# A nanobody against a PPOX class F420-dependent oxidoreductase

The surface covered by this nanobody spanned a short, lysine-bearing helix, the strands beside it and several surrounding loops. It belonged to a PPOX class F420-dependent oxidoreductase from an Actinomycetota bacterium.

Target sequence: MKHIDEPGAVAAIENARCISLTTFKKDRTAVSTPIWFNILDGKIVVTTEAEAWKTKRIANNPQVQFATCSLRGKVTGPTFHATARVLPATELPRVMAAKKRRYFTARLIQLMPSKRDQVAIEITPVR

Starting nanobody: QVQLVESGGGLVQPGRSLRLSCAASGYSIFGDSAAWYRQAPGKQRELVASINGFGVTTYADSVKGRFTISRDNGKNTVYLQMNSLKPEDTAVYYCNVDYGEYWGQGTQVTVSS

In silico complex, binder last:
Amino acid sequence: MKHIDEPGAVAAIENARCISLTTFKKDRTAVSTPIWFNILDGKIVVTTEAEAWKTKRIANNPQVQFATCSLRGKVTGPTFHATARVLPATELPRVMAAKKRRYFTARLIQLMPSKRDQVAIEITPVR
Amino acid sequence: QVQLVESGGGLVQPGRSLRLSCAASGYSIFGDSAAWYRQAPGKQRELVASINGFGVTTYADSVKGRFTISRDNGKNTVYLQMNSLKPEDTAVYYCNVDYGEYWGQGTQVTVSS
Repeated sequence: MKHIDEPGAVAAIENARCISLTTFKKDRTAVSTPIWFNILDGKIVVTTEAEAWKTKRIANNPQVQFATCSLRGKVTGPTFHATARVLPATELPRVMAAKKRRYFTARLIQLMPSKRDQVAIEITPVR
Repeated sequence: QVQLVESGGGLVQPGRSLRLSCAASGYSIFGDSAAWYRQAPGKQRELVASINGFGVTTYADSVKGRFTISRDNGKNTVYLQMNSLKPEDTAVYYCNVDYGEYWGQGTQVTVSS
């Protein structure tokens, strides 16, 4: 297990384009999916669909893991333990704006958002 | 409460095409991965194609250039376009989402002269 306070950890995350977010089923099976992210107020934030299974898994078990990854989902750095929280709907516009700013230059591969309802999820590394 | 409804299978002659569909309900497939697997009688289930939340695709070597996985955001549906079908493609095809969590019931594809 790596801690966010280790030298170079924050810089590696800030320089990565995506993370592999691991959420857990009720039987503790791990499910890892690559996802776009931003860092806002020192915390990792992601958006996904309100009805996505990762959202439901987080509501059931807020313990998550993440690592930087390739677009294929291949992990490229150490795994961090974290907790996740679905943010109030009032936070979504701010997180979506940050996502658009960071990923705008790759527009063709970032034709997001879906017409489906989105949520923002805050990910706080465990120290 | 997740349902996957597969359709589009059937009997076709070699060289023809089929398009499989997997419509999901009670669950959004966007932001997650989806895949098609197949299983012929007496063989292990094998991955045919996958698409992840960024739209990155992967194909088994035996189907590259002939099959295309895609999805439709508005319809919550994953597709498999199967061109230039061969007798070796005969199998039950299964839709899978959430890295193995949910499976459809399967749709039979039979390629025979």

Every structure and binding outcome here came from computation, with nothing measured at the bench. Numbering runs sequentially along each chain, rather than by an antibody scheme. Each candidate was made from, and compared with, the best design so far, called the parent.

## CDR3 and the target's Lys25 and Arg57

The first candidate combined Tyr99→Met and Glu101→Leu in CDR3. Tyr99 had rested on the target's Val31, Ser32 and Thr33, while Glu101 formed a salt bridge with its Lys25. Predicted binding was weaker, and no reliable pose emerged. Losing the charge pair may have contributed, though the two effects could not be separated.

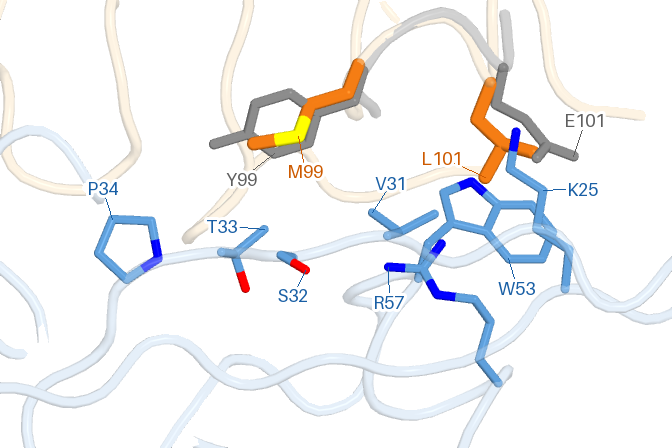
Tyr99→Met and Glu101→Leu near the target's Lys25, Val31 and Thr33, with old side chains gray, new ones orange and target residues blue. Each close-up shows one of several predicted models, with close polar atoms joined by dashes; the description keeps to bonds found in a majority of the models.

Next, Tyr99→Asp was paired with Asp32→Ser, which removed a CDR1 salt bridge to the target's Lys54. The modelled interaction got stronger, and this became the parent. Both new residues only grazed the target, but the binder's Tyr27, Phe30 and Asp98 gained contacts with Lys56, Thr48 and Val31, respectively. Smaller side chains may have let the loops settle closer.

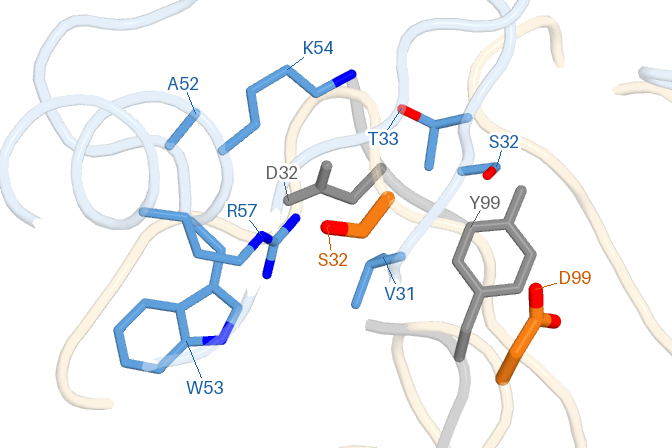
Asp32→Ser and Tyr99→Asp beside the target's Ser32, Thr33, Trp53 and Lys54.

Asp98→Glu lengthened a side chain that touched the target's Val31 and paired with its Arg57. Predicted binding was about the same, so the aspartate stayed. Glutamate kept the salt bridge and leaned on Trp53 instead of Val31, suggesting that either acid could serve.

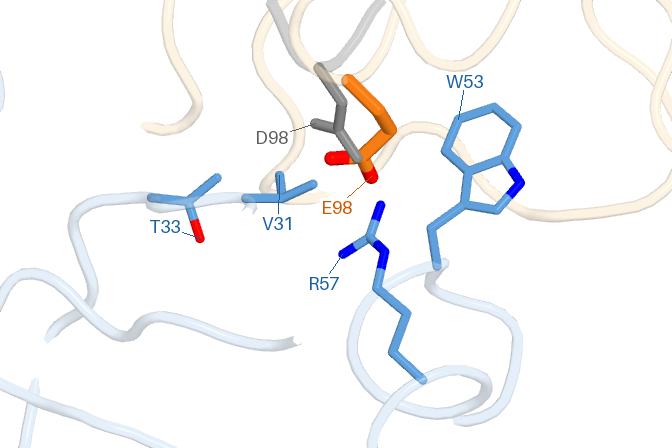
Asp98→Glu among the target's Val31, Trp53 and Arg57.

Glu101→Leu was then tried alone, at a position that still packed against the target's Lys25. This candidate was a poorer predicted binder. It adopted a different pose, with leucine against the target's Glu51, so the glutamate may have helped orient the nanobody.

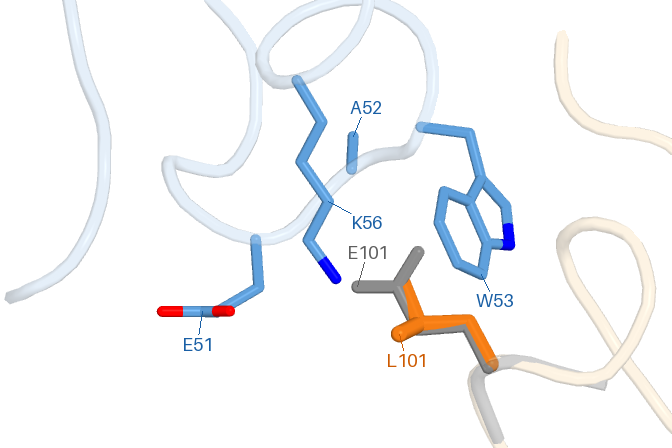
Glu101→Leu with the target's Glu51, Trp53 and Lys56.

## CDR2 and CDR3 on either side of the site

In CDR2, Val56→Tyr enlarged a residue lying on the target's Leu71 and Arg72. The modelled interaction was essentially unchanged, and the parent was retained. Tyrosine covered the same pair, and new contacts from the binder's Asn52 to the Arg72 backbone and from Asp98 to Trp53 brought no evident benefit.

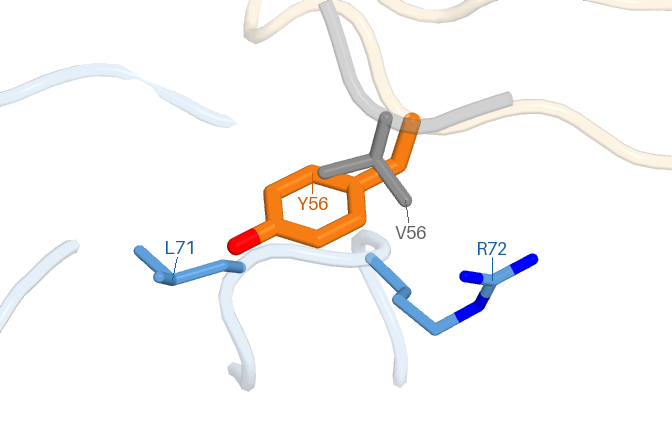
Val56→Tyr against the target's Leu71 and Arg72.

Asp98→Leu and Glu101→Val made two CDR3 acids hydrophobic, one previously against the target's Val31 and Arg57, the other against its Lys25. Together they were predicted to destabilize the complex greatly, leaving its geometry uncertain. Both basic target residues probably preferred an acidic neighbor.

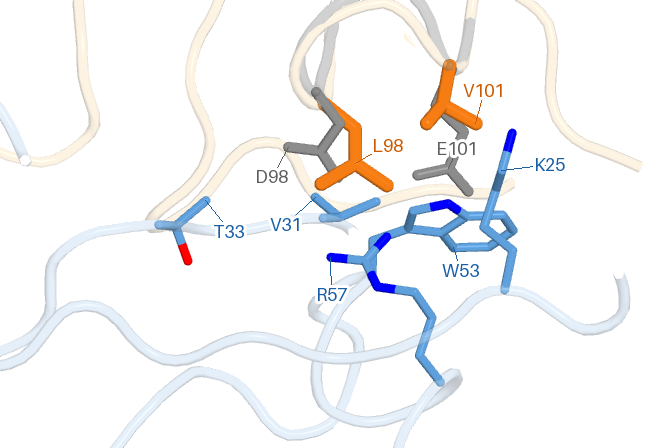
Asp98→Leu and Glu101→Val near the target's Lys25, Val31 and Arg57.

## Around the Trp53 helix

Another candidate joined Tyr27→Trp in CDR1, where tyrosine packed on the target's Trp53 and Lys56, with Val56→Phe, over its Leu71 and Arg72. It was predicted to bind more tightly and became the parent. Both rings kept their predecessors' partners, and the binder's Asp98 reached Trp53. Broader nonpolar contact was a plausible cause, though this pairing alone could not show which replacement mattered.

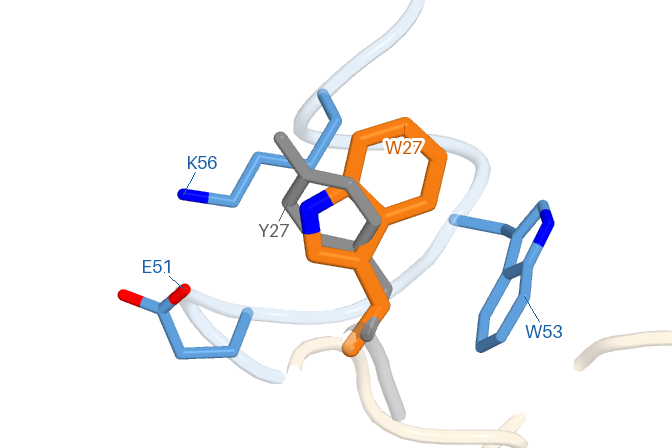
Tyr27→Trp beside the target's Glu51, Trp53 and Lys56.

Ile29→Tyr and Val97→Met added bulk around the target's Trp53, which Ile29 brushed and Val97 packed against. Predicted binding was far weaker. Both new residues contacted Trp53 and some contacts appeared elsewhere, but the binder's Gly31 lost its backbone hydrogen bond to Lys54, Phe30 left Thr48, and Asp98 left Val31. Crowding may have displaced the loops.

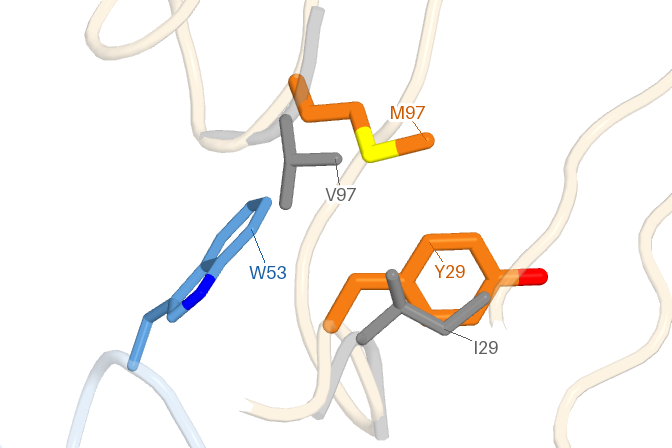
Ile29→Tyr and Val97→Met around the target's Trp53.

Trp27→Tyr restored the original ring against the target's Trp53 and Lys56 while keeping the binder's Phe56. The modelled interaction got weaker. Tyrosine touched the same two residues, so tryptophan's advantage, isolated here, probably came from its larger surface.

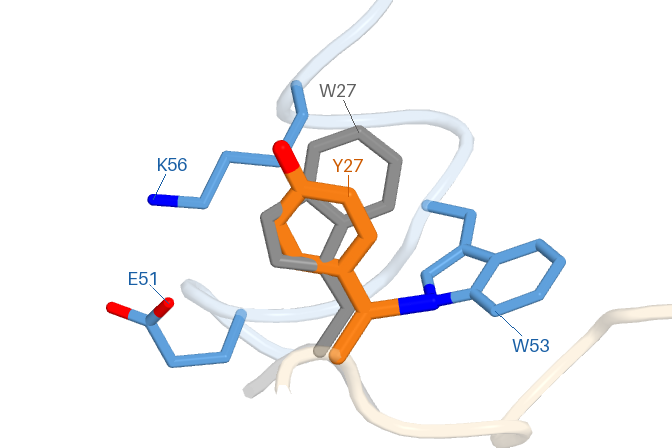
Trp27→Tyr next to the target's Trp53 and Lys56.

Ser33→Tyr changed a CDR1 residue that skimmed the target's Thr33, and Asp99→Thr changed one whose backbone now hydrogen-bonded to its Lys25. The pair was predicted to bind more weakly. Tyrosine still hardly met Thr33, while threonine only grazed Lys25, Ala30 and Val31. The lost hydrogen bond or charge may have outweighed a regained bond from the binder's Asn52 to the Arg72 backbone.

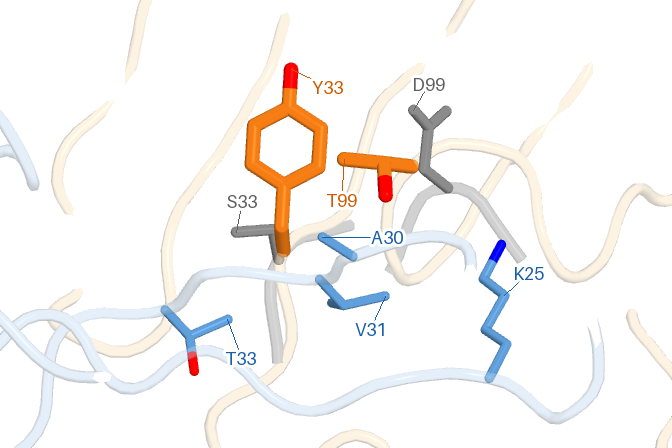
Ser33→Tyr and Asp99→Thr near the target's Lys25, Ala30, Val31 and Thr33.

Trp27→Tyr, against the target's Trp53 and Lys56, returned alongside Phe56→Gly, which removed the side chain covering its Leu71 and Arg72. This was a much poorer predicted binder, with no dependable pose. The drop exceeded that from Trp27→Tyr alone, suggesting that position 56 needed a side chain, either for packing or to restrain the loop.

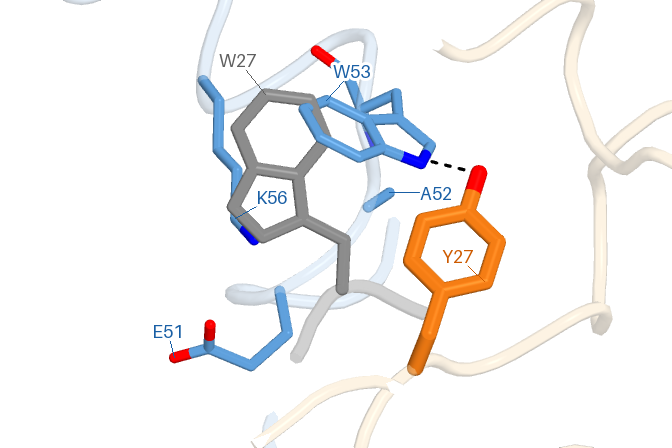
Trp27→Tyr alongside the target's Glu51, Ala52, Trp53 and Lys56.

## The Trp36 patch and the CDR1 contacts

Gly26→Leu and Phe54→Trp came together. Gly26 lay just within reach of the target's Glu51, while Phe54, in CDR2, nestled among its Cys18, Pro34, Ile35, Trp36 and Leu71. The modelled interaction got much weaker, and the nanobody could not be placed with confidence. Tryptophan may have overfilled this hydrophobic patch, or CDR1 may have needed glycine's flexibility.

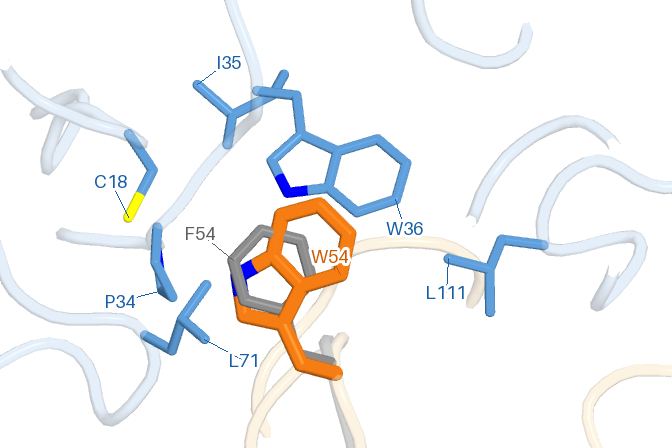
Phe54→Trp among the target's Cys18, Pro34, Ile35, Trp36 and Leu71.

The same positions, with the same starting contacts, then received Gly26→Arg and Phe54→Ser. Predicted binding was again far weaker, without a settled pose. Serine would have left the patch largely uncovered, but both candidates also lost Gly26, so the blame could not be assigned to position 54 alone.

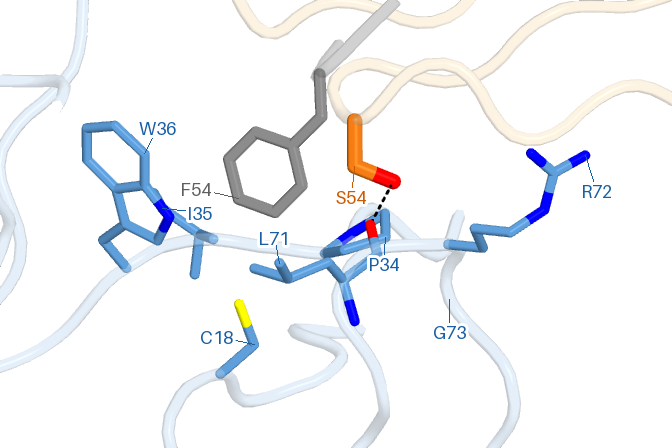
Phe54→Ser facing the target's Cys18, Pro34, Ile35, Trp36 and Leu71.

Ser32→Phe put a ring where serine lightly touched the target's Thr33, Trp53 and Lys54. This was predicted to destabilize the complex severely, and no trustworthy arrangement was found. Those light contacts probably marked a narrow gap with no room for phenylalanine.

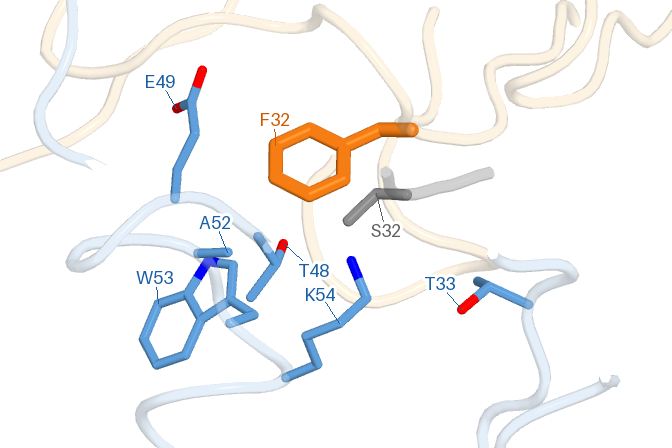
Ser32→Phe near the target's Thr33, Trp53 and Lys54.

Trp27→Glu and Asp98→Trp exchanged aromatic and acidic character. Trp27 had lain on the target's Trp53 and Lys56, and Asp98 had touched its Val31 and Trp53 while pairing with Arg57. The candidate was predicted to bind much more weakly, and its pose was unresolved. Giving up both ring packing and a salt bridge was the likely cost.

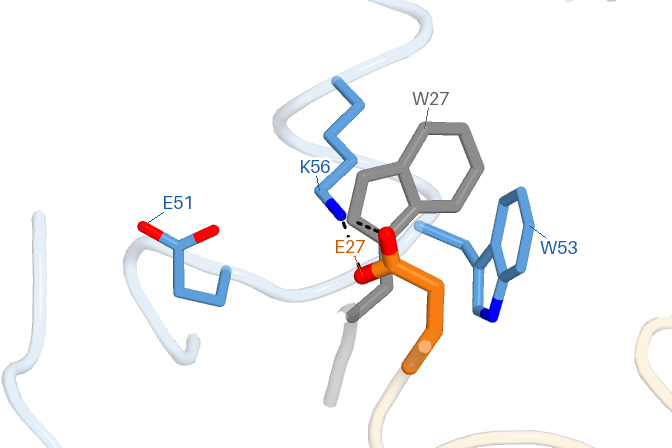
Trp27→Glu close to the target's Glu51, Trp53 and Lys56.

Phe30→Tyr added a hydroxyl to a CDR1 ring resting on the target's Thr48, Glu49 and Ser114. Predicted binding was stronger, and the replacement was kept. A hydroxyl plausibly suited these polar surroundings, but the contacts were unchanged and did not explain the gain.

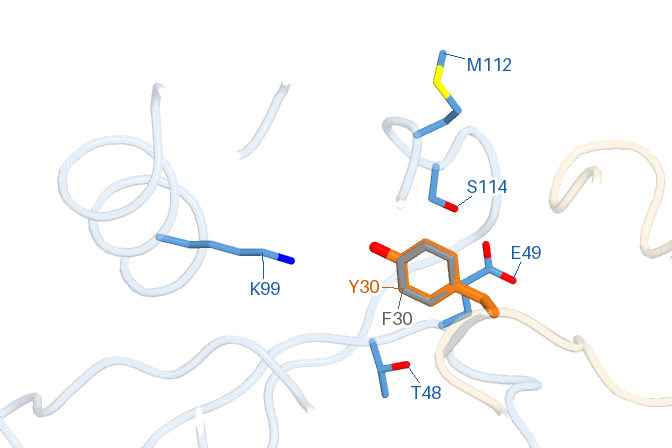
Phe30→Tyr beside the target's Thr48, Glu49 and Ser114.

## What this target wants from a binder

The best design carried Tyr27→Trp, Phe30→Tyr, Asp32→Ser, Val56→Phe and Tyr99→Asp. It was a far better predicted binder than the starting nanobody, with a confidently modelled interface.

Final nanobody: QVQLVESGGGLVQPGRSLRLSCAASGWSIYGSSAAWYRQAPGKQRELVASINGFGFTTYADSVKGRFTISRDNGKNTVYLQMNSLKPEDTAVYYCNVDDGEYWGQGTQVTVSS

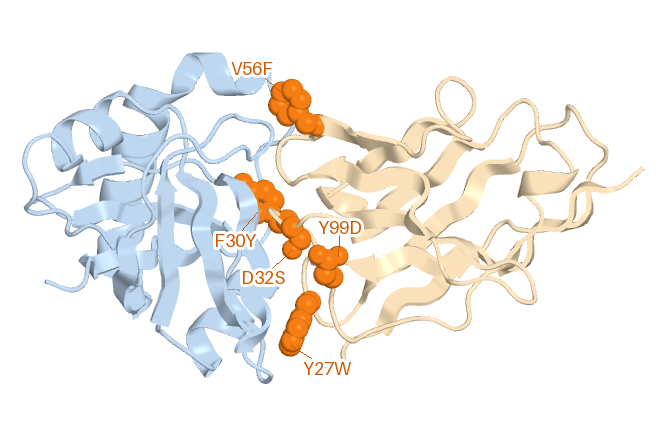
The final complex, with the target pale blue, the binder pale orange and side chains that differ from the start as orange spheres.

The predictions favored aromatic CDR1 residues: Trp27 against the target's Trp53 and Lys56, and Tyr30 against its Thr48, Glu49 and Ser114. Between them, the binder's Ser28 and Gly31 supplied hydrogen bonds, and position 32 did best with a small serine. In CDR2, Phe54 covered the target's Trp36 patch, although it was never varied alone. Position 56 accepted valine or an aromatic ring over Leu71 and Arg72. In CDR3, the predictions favored acids: aspartate or glutamate at 98 for the target's Arg57, Asp99 near its Lys25, and retention of Glu101.

The changes to avoid, on these predictions, were bulk at binder position 32, joint enlargement of 29 and 97, glycine at 56, hydrophobic replacements for the CDR3 acids, and replacing Gly26 and Phe54 together.